# Shaping a minibinder against an Algoriphagus DUF5675 protein

Target, a DUF5675 domain-containing protein from Algoriphagus (possibly a single domain of it): MRLLLKRRYTPRGTPGRLYLGHRPLCLMREAPKACFGREHSCLEEGVYELSPEYTEESGWMIRVGKQGWIKSLGPDQLPTSGIMAPVTCYRAEGRPLFTRLAFQRLFDELGCCWERGEVVELQVVSLGVPYLRESCRIPSYS

Starting minibinder, 66 residues: GKPVDPEEIEELYYFKEILQNPEKNAPFSVEEGEEGLRRDLFIIYEYFLKNYDKEFVRKVFKEIFN

Predicted starting complex, target first:
Amino acid sequence: MRLLLKRRYTPRGTPGRLYLGHRPLCLMREAPKACFGREHSCLEEGVYELSPEYTEESGWMIRVGKQGWIKSLGPDQLPTSGIMAPVTCYRAEGRPLFTRLAFQRLFDELGCCWERGEVVELQVVSLGVPYLRESCRIPSYS
Amino acid sequence: GKPVDPEEIEELYYFKEILQNPEKNAPFSVEEGEEGLRRDLFIIYEYFLKNYDKEFVRKVFKEIFN
């Protein structure tokens, strides 16, 4: 099974849409791309294996490769480096809604595959940007 | 049962606002416009039924969404 995250770089965050084939599953929140110079940055584009992980601090999460996690964040929490936070929908001013629901649905969907011993992968792509990070290059003009 | 999360109740009222003006709010929802919003409402309803007392959920949803 392979999921597709289509996202868009902005100075304030990296909003995305998560799909299984052509079926939309949820929306996704990430930190901005590193070239924007913020404290935290989104995960690089690529293909990552997804696996379940439990911690006392956060409860159930979905590990994304070696350095990323999908986890439930409340509307007032910002994603830190490598964190992907599912969202059901946004209010008009951009407040994420039903974030715990979105995570629970995603975790349950993938749980069926993991129970069968299937490998679950996530492909991360950014809209309008080639795999090279040219759109985030900070020009050095004097 | 499980105590009701007051933030999730507040989010139901926010979702009602989305339904009242779907064209303005839909850009951040799942890509399917009004059909997507109806599916989202059903998904939210099932989540509440799974996590909270069913009689309470039906009453709350009837009060908020009619």
């Amino acid at each position: 099974m392979r999921l597709l995250l289509k996202r868009r770089y902005t100075p304030r965050g990296t909003p995305g849409r998560l799909y299984l084939g052509h079926r939309p599953l949820c929306l996704m929140r990430e930190a901005p791309k590193a070239c924007f110079g913020r404290e935290h940055s989104c995960l690089e584009e690529g293909v990552y294996e997804l696996s379940p992980e439990y911690t006392e601090e956060s409860g159930w999460m979905i590990r994304v490769g070696k350095q990323g996690w999908i986890k439930s964040l409340g509307p007032d929490q910002l994603p830190t480096s490598g964190i992907m936070a599912p969202v059901t929908c946004y209010r008009a001013e951009g407040r994420p809604l039903f974030t715990r629901l979105a995570f629970q649905r995603l975790f349950d969907e993938l749980g069926c595959c993991w129970e069968r011993g299937e490998v679950v992968e996530l492909q991360v792509v950014s809209l309008g940007v080639p795999y090279l990070r040219e759109s985030c290059r900070i020009p050095s003009y004097s | 049962g499980k105590p009701v999360d007051p933030e999730e109740i507040e989010e139901l009222y926010y979702f009602k606002e989305i339904l009242q003006n779907p064209e303005k709010n839909a850009p951040f929802s799942v890509e399917e416009g009004e059909e997507g919003l109806r599916r989202d409402l059903f998904i939210i309803y099932e989540y509440f039924l799974k996590n909270y007392d069913k009689e309470f959920v039906r009453k709350v949803f009837k009060e908020i969404f009619n």

The starting binder met the target with two helices and the loop between them. Helix 1 lay against target Cys89, Arg91, Leu97 and Phe98. Helix 2 also reached Phe98 and faced the target helix carrying Leu101, Gln104, Arg105 and Asp108. The connecting loop touched target strands at Arg17, Pro24 and Tyr90.

Every structure and effect on binding below is a computed estimate, and none was measured. Each variant was built on the best design so far, called the baseline, and compared with it.

## 1. E8M, S29L and F48N

The verdict on E8M, S29L and F48N was a large predicted loss. In the baseline, binder Glu8 formed a salt bridge with target Arg100, the Ser29 backbone hydrogen-bonded to target Arg17, and Phe48 rested against target Phe98. The variant could not be placed reliably. Losing a charge pair or an aromatic contact could explain this, but no single mutation could be blamed.

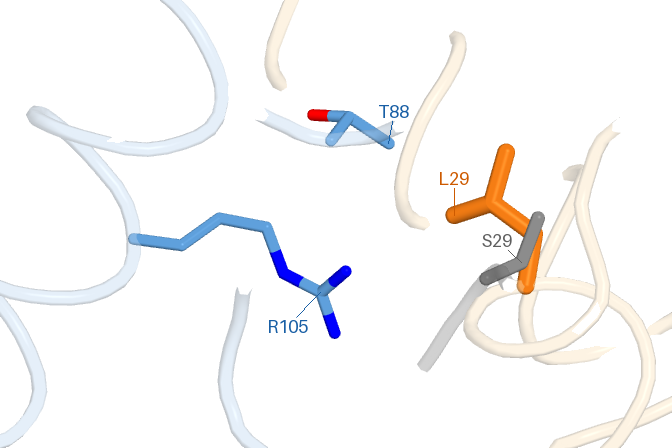
S29L near target Thr88 and Arg105, with the old binder overlaid on the new pose (old side chain gray, new one orange, target residues blue). These views use one predicted model apiece and draw its polar contacts as dashes; some don't hold up in repeat predictions, and the text doesn't count them.

## 2. E8Y and I44W

The E8Y, I44W variant was judged highly detrimental to predicted binding. Binder Glu8 again gave up the charge that paired with target Arg100. Ile44 had fitted against target Phe98 and Leu101, where tryptophan may have been too bulky. No dependable pose emerged to test either idea.

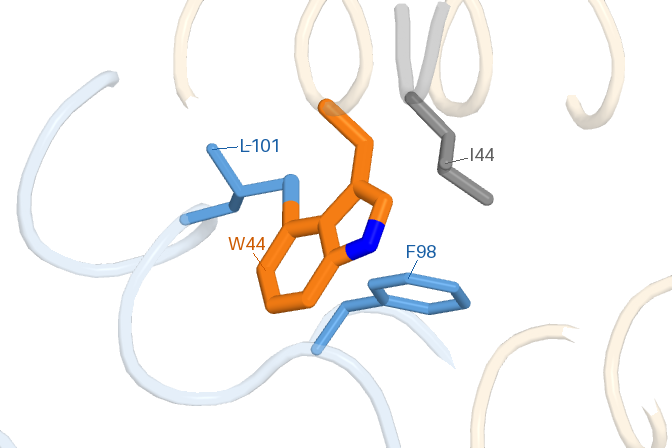
I44W beside target Phe98 and Leu101.

## 3. Y47L

Y47L seemed to hurt modelled binding badly. Binder Tyr47 had lain across target Leu101 and Gln104, and with leucine the binder's placement became uncertain. Since this mutation stood alone, a smaller hydrophobic side chain was apparently no substitute for the broad ring and its hydroxyl.

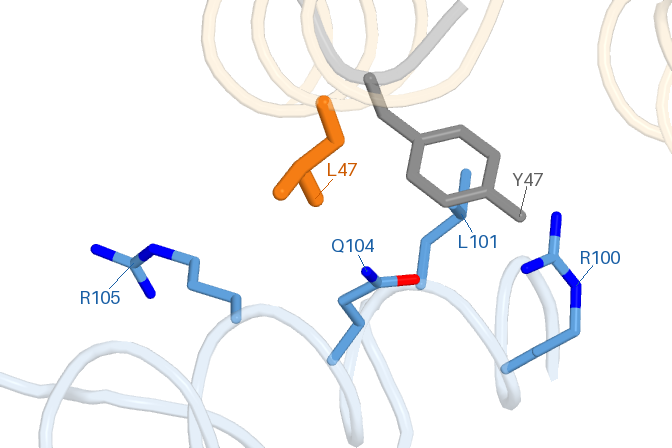
Y47L with target Arg100, Leu101, Gln104 and Arg105.

## 4. Y14N and E31F

The Y14N, E31F variant was expected to bind more strongly than the baseline. Binder Asn14 kept the tyrosine's contacts with target Arg91 and Leu97 and added a hydrogen bond to Arg91. In the binder loop, Glu31 had only grazed target Arg17, whereas Phe31 settled against target Pro24, and neighbouring Val30 gained packing against Arg17.

Aromatic rings pair well with proline, although the two mutations were not tested separately. Both entered the baseline.

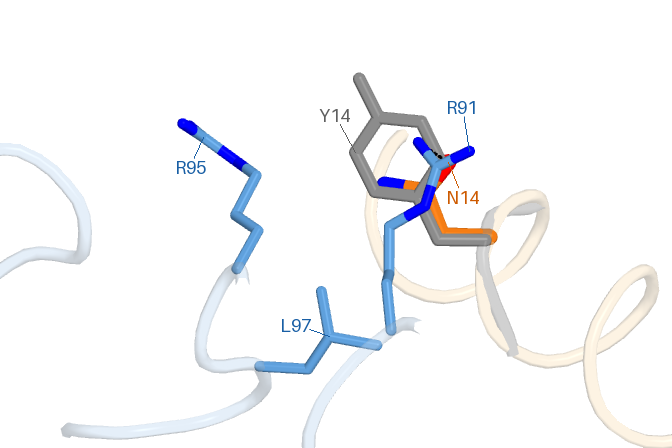
Y14N among target Arg91, Arg95 and Leu97.

## 5. F28L, V30E and N66G

For F28L, V30E and N66G, the computed verdict was a heavy loss. Binder Phe28 had contacted target Tyr90 and Ala92, with a backbone hydrogen bond to Tyr90. Val30 had nestled among target Arg17, Pro24, Cys26 and Leu27, while Asn66 had no lasting contact. The variant had no trustworthy pose, perhaps because it put a charge on a largely nonpolar patch while removing a ring.

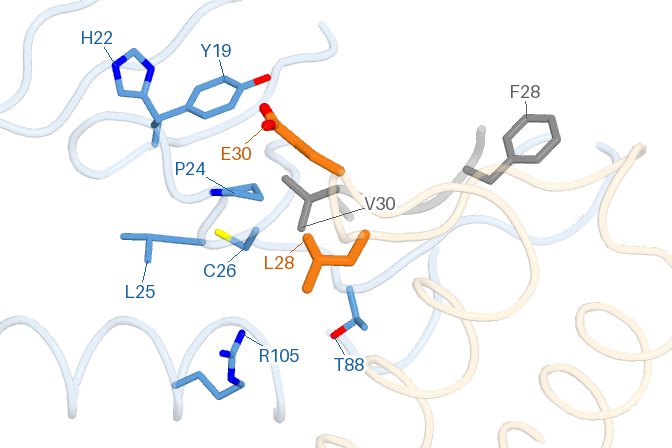
V30E and F28L, with the old binder overlaid on the new pose, near target residues including Tyr19, Pro24, Cys26 and Thr88.

## 6. E11V and L12S

The E11V, L12S variant was predicted to be severely detrimental. Binder Glu11 had lain along target Leu97 and Phe98 and hydrogen-bonded to the Phe98 backbone, and Leu12 also touched that phenylalanine. Valine's side chain cannot make this bond, and serine offers little nonpolar surface. Either change might explain why no reliable complex was obtained.

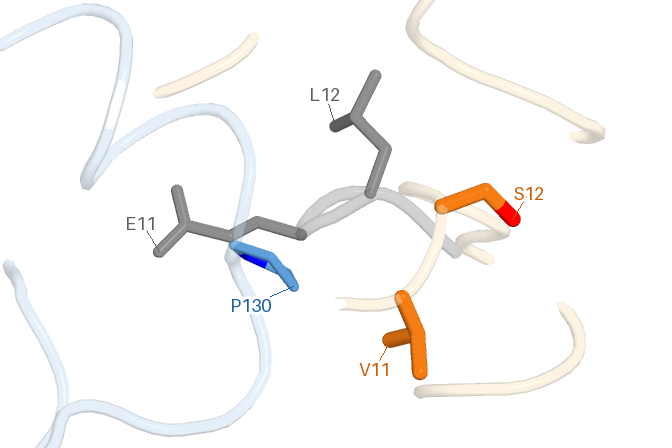
E11V and L12S near target Pro130, with the old binder overlaid on the new pose.

## 7. P27K

P27K appeared to weaken predicted binding sharply. Proline and lysine alike only brushed target Arg17, but binder Val30 lost its packing against that arginine. The contacts hardly accounted for so large an effect. Proline may have held the loop in shape, or lysine may have been unwelcome near another positive charge.

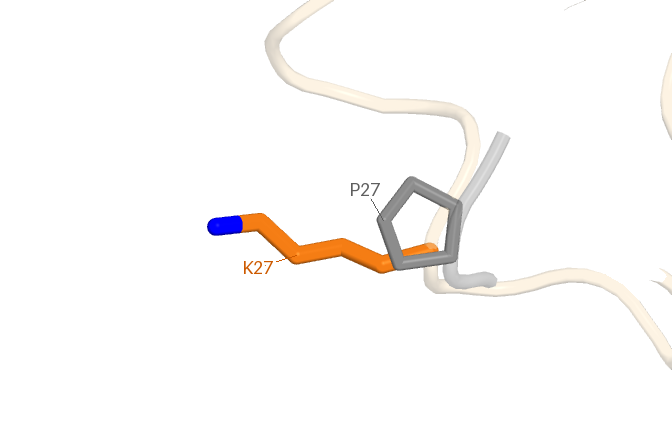
P27K, with no target residue near enough to draw.

## 8. F15P and F48M

The F15P, F48M variant was expected to bind far more weakly than the baseline. Binder Phe15 had touched target Cys89, and Phe48 had met target Phe98. With both rings gone, the binder's position was unresolved. Proline lacks the backbone NH needed within a helix, so it may also have distorted helix 1.

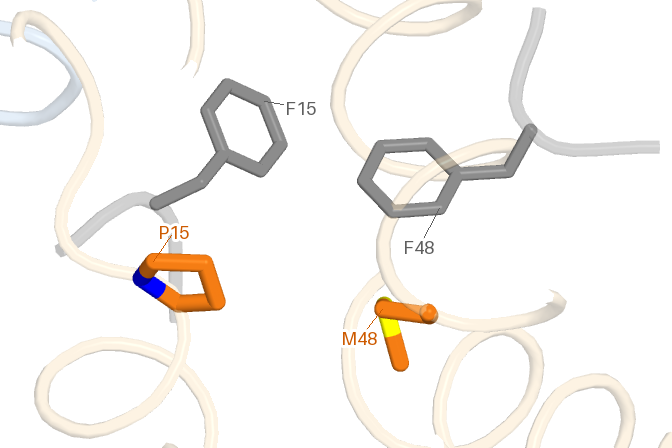
F15P and F48M, with the old binder overlaid on the new pose and no target residue near enough to draw.

## 9. E17K, E32W and D40L

The verdict on E17K, E32W and D40L was a predicted gain. Binder Glu32 had scarcely reached target Arg17, but Trp32 covered target Pro24, Leu25 and Cys26 and hydrogen-bonded to the Thr88 backbone. Leu40 packed against target Thr88, which Asp40 had only skimmed, and binder Phe31 spread onto target Arg17, Tyr19 and Cys26.

In exchange, position 17 lost its salt bridge to target Arg91, and binder residues 28 to 30 lost backbone hydrogen bonds to target Tyr90 and Arg17. The added nonpolar contact presumably outweighed these costs. All three mutations were carried forward.

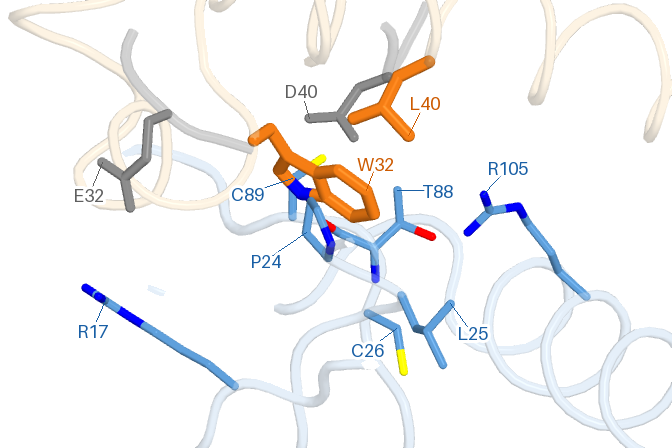
E32W and D40L with target residues including Pro24, Leu25, Cys26 and Thr88.

## 10. I43Y

The I43Y variant was judged detrimental to modelled binding. Both side chains leaned on target Arg105, so the ring found no new partner. At target Arg100, binder Tyr47 gained a contact while Asp5 lost its salt bridge, suggesting that the extra bulk shifted the fit along the target helix.

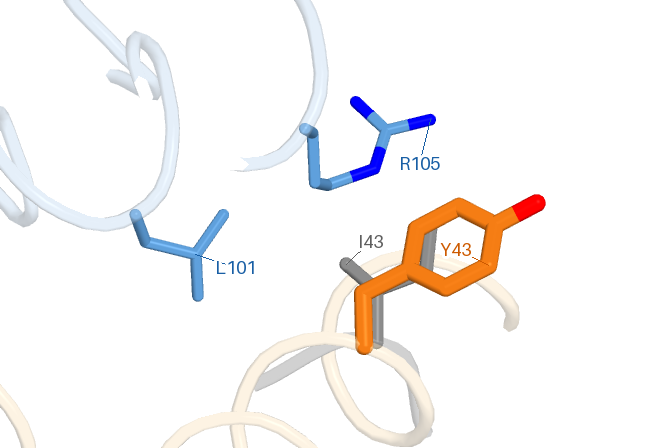
I43Y beside target Leu101 and Arg105.

## 11. I18F

I18F seemed to hurt predicted binding. Binder Ile18 had sat at the fringe of target Cys89, Tyr90 and Leu97, and phenylalanine held no consistent contact despite its size. Binder Trp32 gained packing against target Thr88, so the contacts gave no clear explanation for the decline.

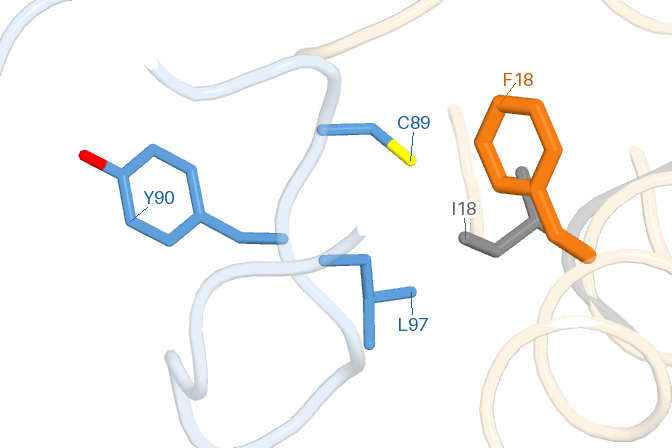
I18F near target Cys89, Tyr90 and Leu97.

## 12. I18V, I43V and Y52F

With I18V, I43V and Y52F, binding was expected to be weaker than in the baseline. Binder Val18 remained peripheral, Val43 still met target Arg105, and Phe52 lost the tyrosine's faint contact with target Arg100. Binder Asp5 also lost its salt bridge to Arg100, and Tyr47 came away from target Gln104. These small trims may together have loosened the fit against the target helix.

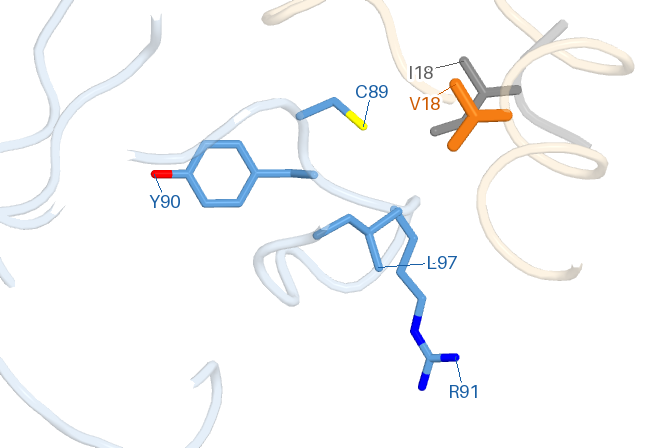
I18V near target Cys89, Tyr90, Arg91 and Leu97.

## 13. E8R and F31L

For E8R with F31L, the verdict was a large computed loss. Binder Leu31 kept the phenylalanine's partners, target Arg17, Tyr19, Pro24, Cys26 and Leu27. Arg8, however, made no stable contact, and the salt bridges from binder positions 5 and 8 to target Arg100 disappeared. Charge repulsion was a plausible cause, though a poorer fit by leucine could not be excluded.

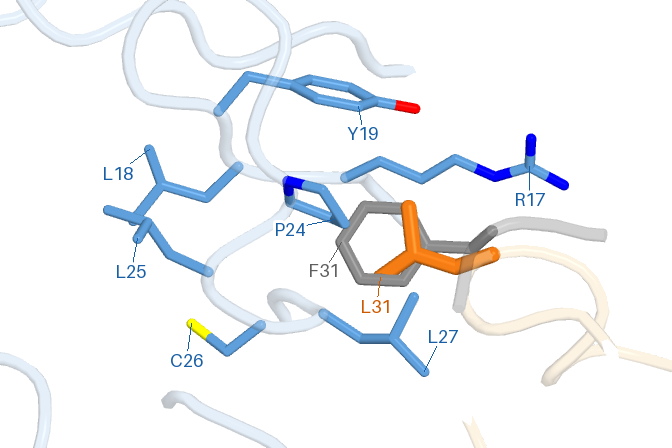
F31L against target residues including Arg17, Tyr19, Pro24, Cys26 and Leu27.

## 14. I43F and I44M

The I43F, I44M variant was predicted to be strongly detrimental. Binder position 43 still touched target Arg105, and position 44 still touched target Phe98 and Leu101. Binder Trp32 and Tyr47 even gained packing against target Thr88 and Arg100, respectively. The contacts left the loss unexplained, although isoleucine's compact, branched shape may have fitted better.

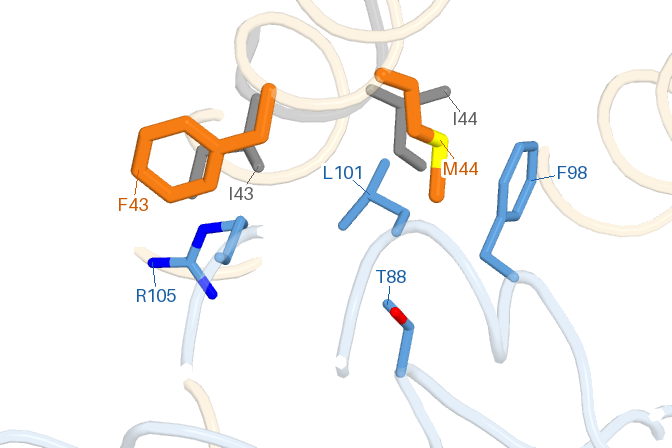
I44M and I43F with target Thr88, Phe98, Leu101 and Arg105.

## 15. N14Y

N14Y appeared to help modelled binding. Like the asparagine, the restored binder Tyr14 lay against target Arg91 and Leu97, but it also hydrogen-bonded to the backbone of target Ala92, probably thanks to its longer reach. Binder Pro27 gained contact with Ala92 too, and Tyr14 joined the baseline.

This reversal suggested that E31F had supplied the gain in variant 4, although the surrounding sequence had since changed.

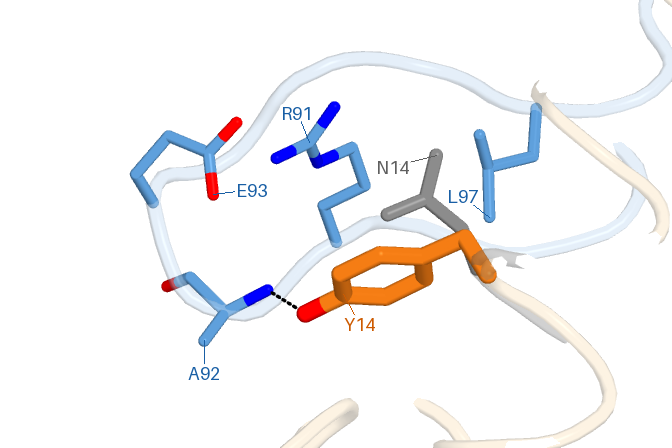
N14Y with target Arg91, Ala92, Glu93 and Leu97.

## 16. D5L and L40Y

The D5L, L40Y variant was expected to bind less strongly than the baseline. Binder Leu40 had contacted target Thr88, and Tyr40 added a hydrogen bond there while reaching target Leu101 and Arg105. Leu5, however, could not keep the aspartate's salt bridge to target Arg100. Binder Glu7 also lost its bridge to target Arg95, and Phe15 left target Cys89. The local gains apparently failed to repay these losses.

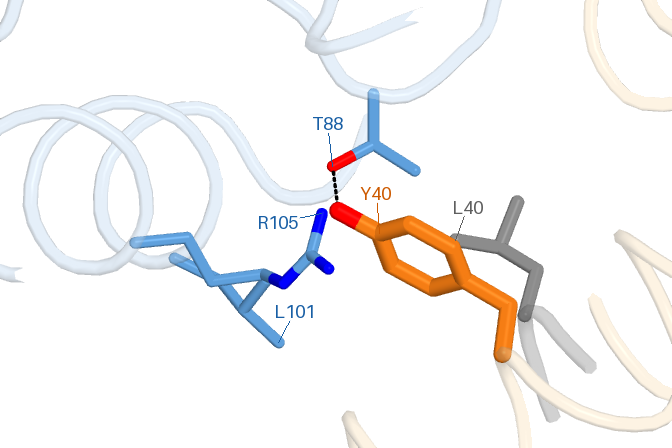
L40Y among target Thr88, Leu101 and Arg105.

## 17. L40N and Y47M

The verdict on L40N with Y47M was a predicted loss. Binder position 40 traded packing against target Thr88 for a hydrogen bond to target Arg105. Met47 kept the tyrosine's partners, target Leu101 and Gln104, while binder Asp5 lost its bridge to target Arg100. The result agreed with the preference for tyrosine seen in variant 3, without isolating it.

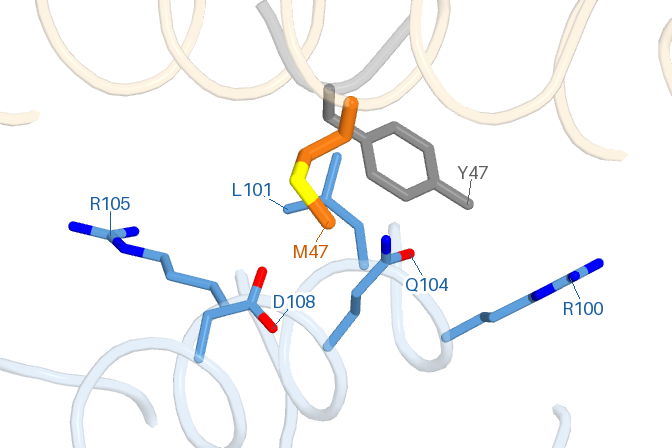
Y47M with target Arg100, Leu101, Gln104, Arg105 and Asp108.

## 18. Q20E, A26E and F31Y

The Q20E, A26E, F31Y variant was judged detrimental to predicted binding. Binder Tyr31 retained the phenylalanine's packing and added hydrogen bonds to the backbone of target Leu18, Leu25 and Cys26. Neither glutamate engaged the target, whereas Ala26 had grazed target Tyr90.

Binder Asn25 and Pro27 lost their hold on target Ala92, and Phe28 replaced Phe15 against target Cys89. A disturbed loop may therefore have masked any benefit from the new hydroxyl.

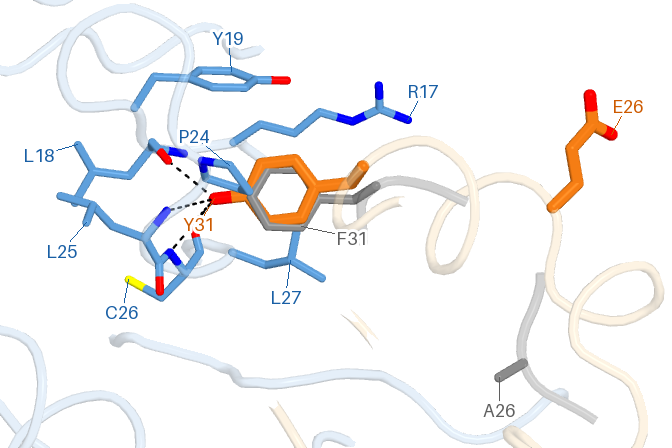
F31Y and A26E with target residues including Leu18, Pro24, Leu25 and Cys26.

## 19. F15Y and F56R

F15Y with F56R seemed to help predicted binding. Binder Tyr15 touched target Cys89 and Phe98 just as phenylalanine had, and position 56 in helix 3 had no persistent target contact before or after. The contacts thus revealed neither the reason for the gain nor which mutation supplied it. Both were kept.

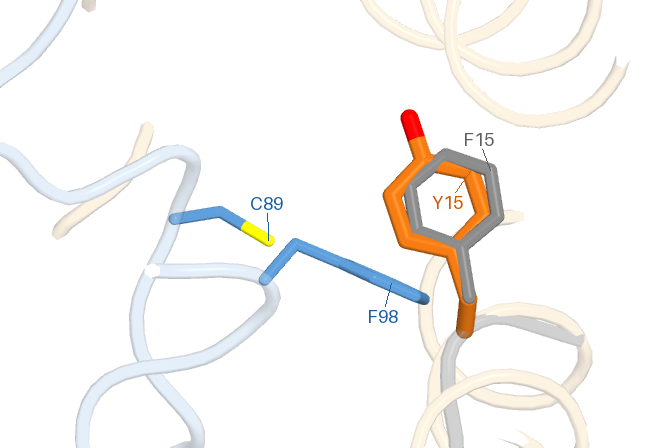
F15Y beside target Cys89 and Phe98.

## The resulting design and the target's preferences

Variant 19 was the best design overall, with a confidently modelled interface and far better predicted binding than the start. It carried F15Y, E17K, E31F, E32W, D40L and F56R.

Final sequence: GKPVDPEEIEELYYYKKILQNPEKNAPFSVFWGEEGLRRLLFIIYEYFLKNYDKERVRKVFKEIFN

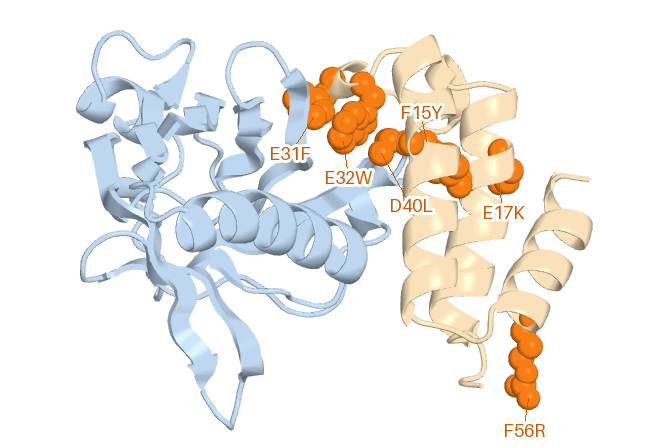
The final complex, with the target pale blue, the binder pale orange and side chains that differ from the start shown as orange spheres.

The predictions favored a nonpolar cluster around target Phe98 and Leu101, supplied by binder Leu12, Tyr15, Ile44, Tyr47 and Phe48, with Glu11 bonding to the Phe98 backbone. They also favored aromatic residues over the original glutamates at binder positions 31 and 32, covering the target strand from Pro24 to Leu27, along with Leu40 against target Thr88. Tyrosine suited binder position 14, beside target Arg91, Ala92 and Leu97, while the binder loop kept Pro27 and Phe28 against target Ala92 and Tyr90.

Polar contacts completed the interface: binder Glu7 paired with target Arg95, Lys50 with target Asp108, and Asn51 with target Gln104. Every variant that removed an acid at binder position 5 or 8 fared worse, though each carried other mutations, and neither salt bridge to target Arg100 was among the final contacts.

The predictions disfavored replacing binder Pro27, Ile43 or Tyr47 with the residues tried, and enlarging Ile18 to phenylalanine. With less certainty, since those mutations came in groups, they also argued against a charge at position 30, proline within helix 1, and small polar or oversized side chains in the cluster around target Phe98.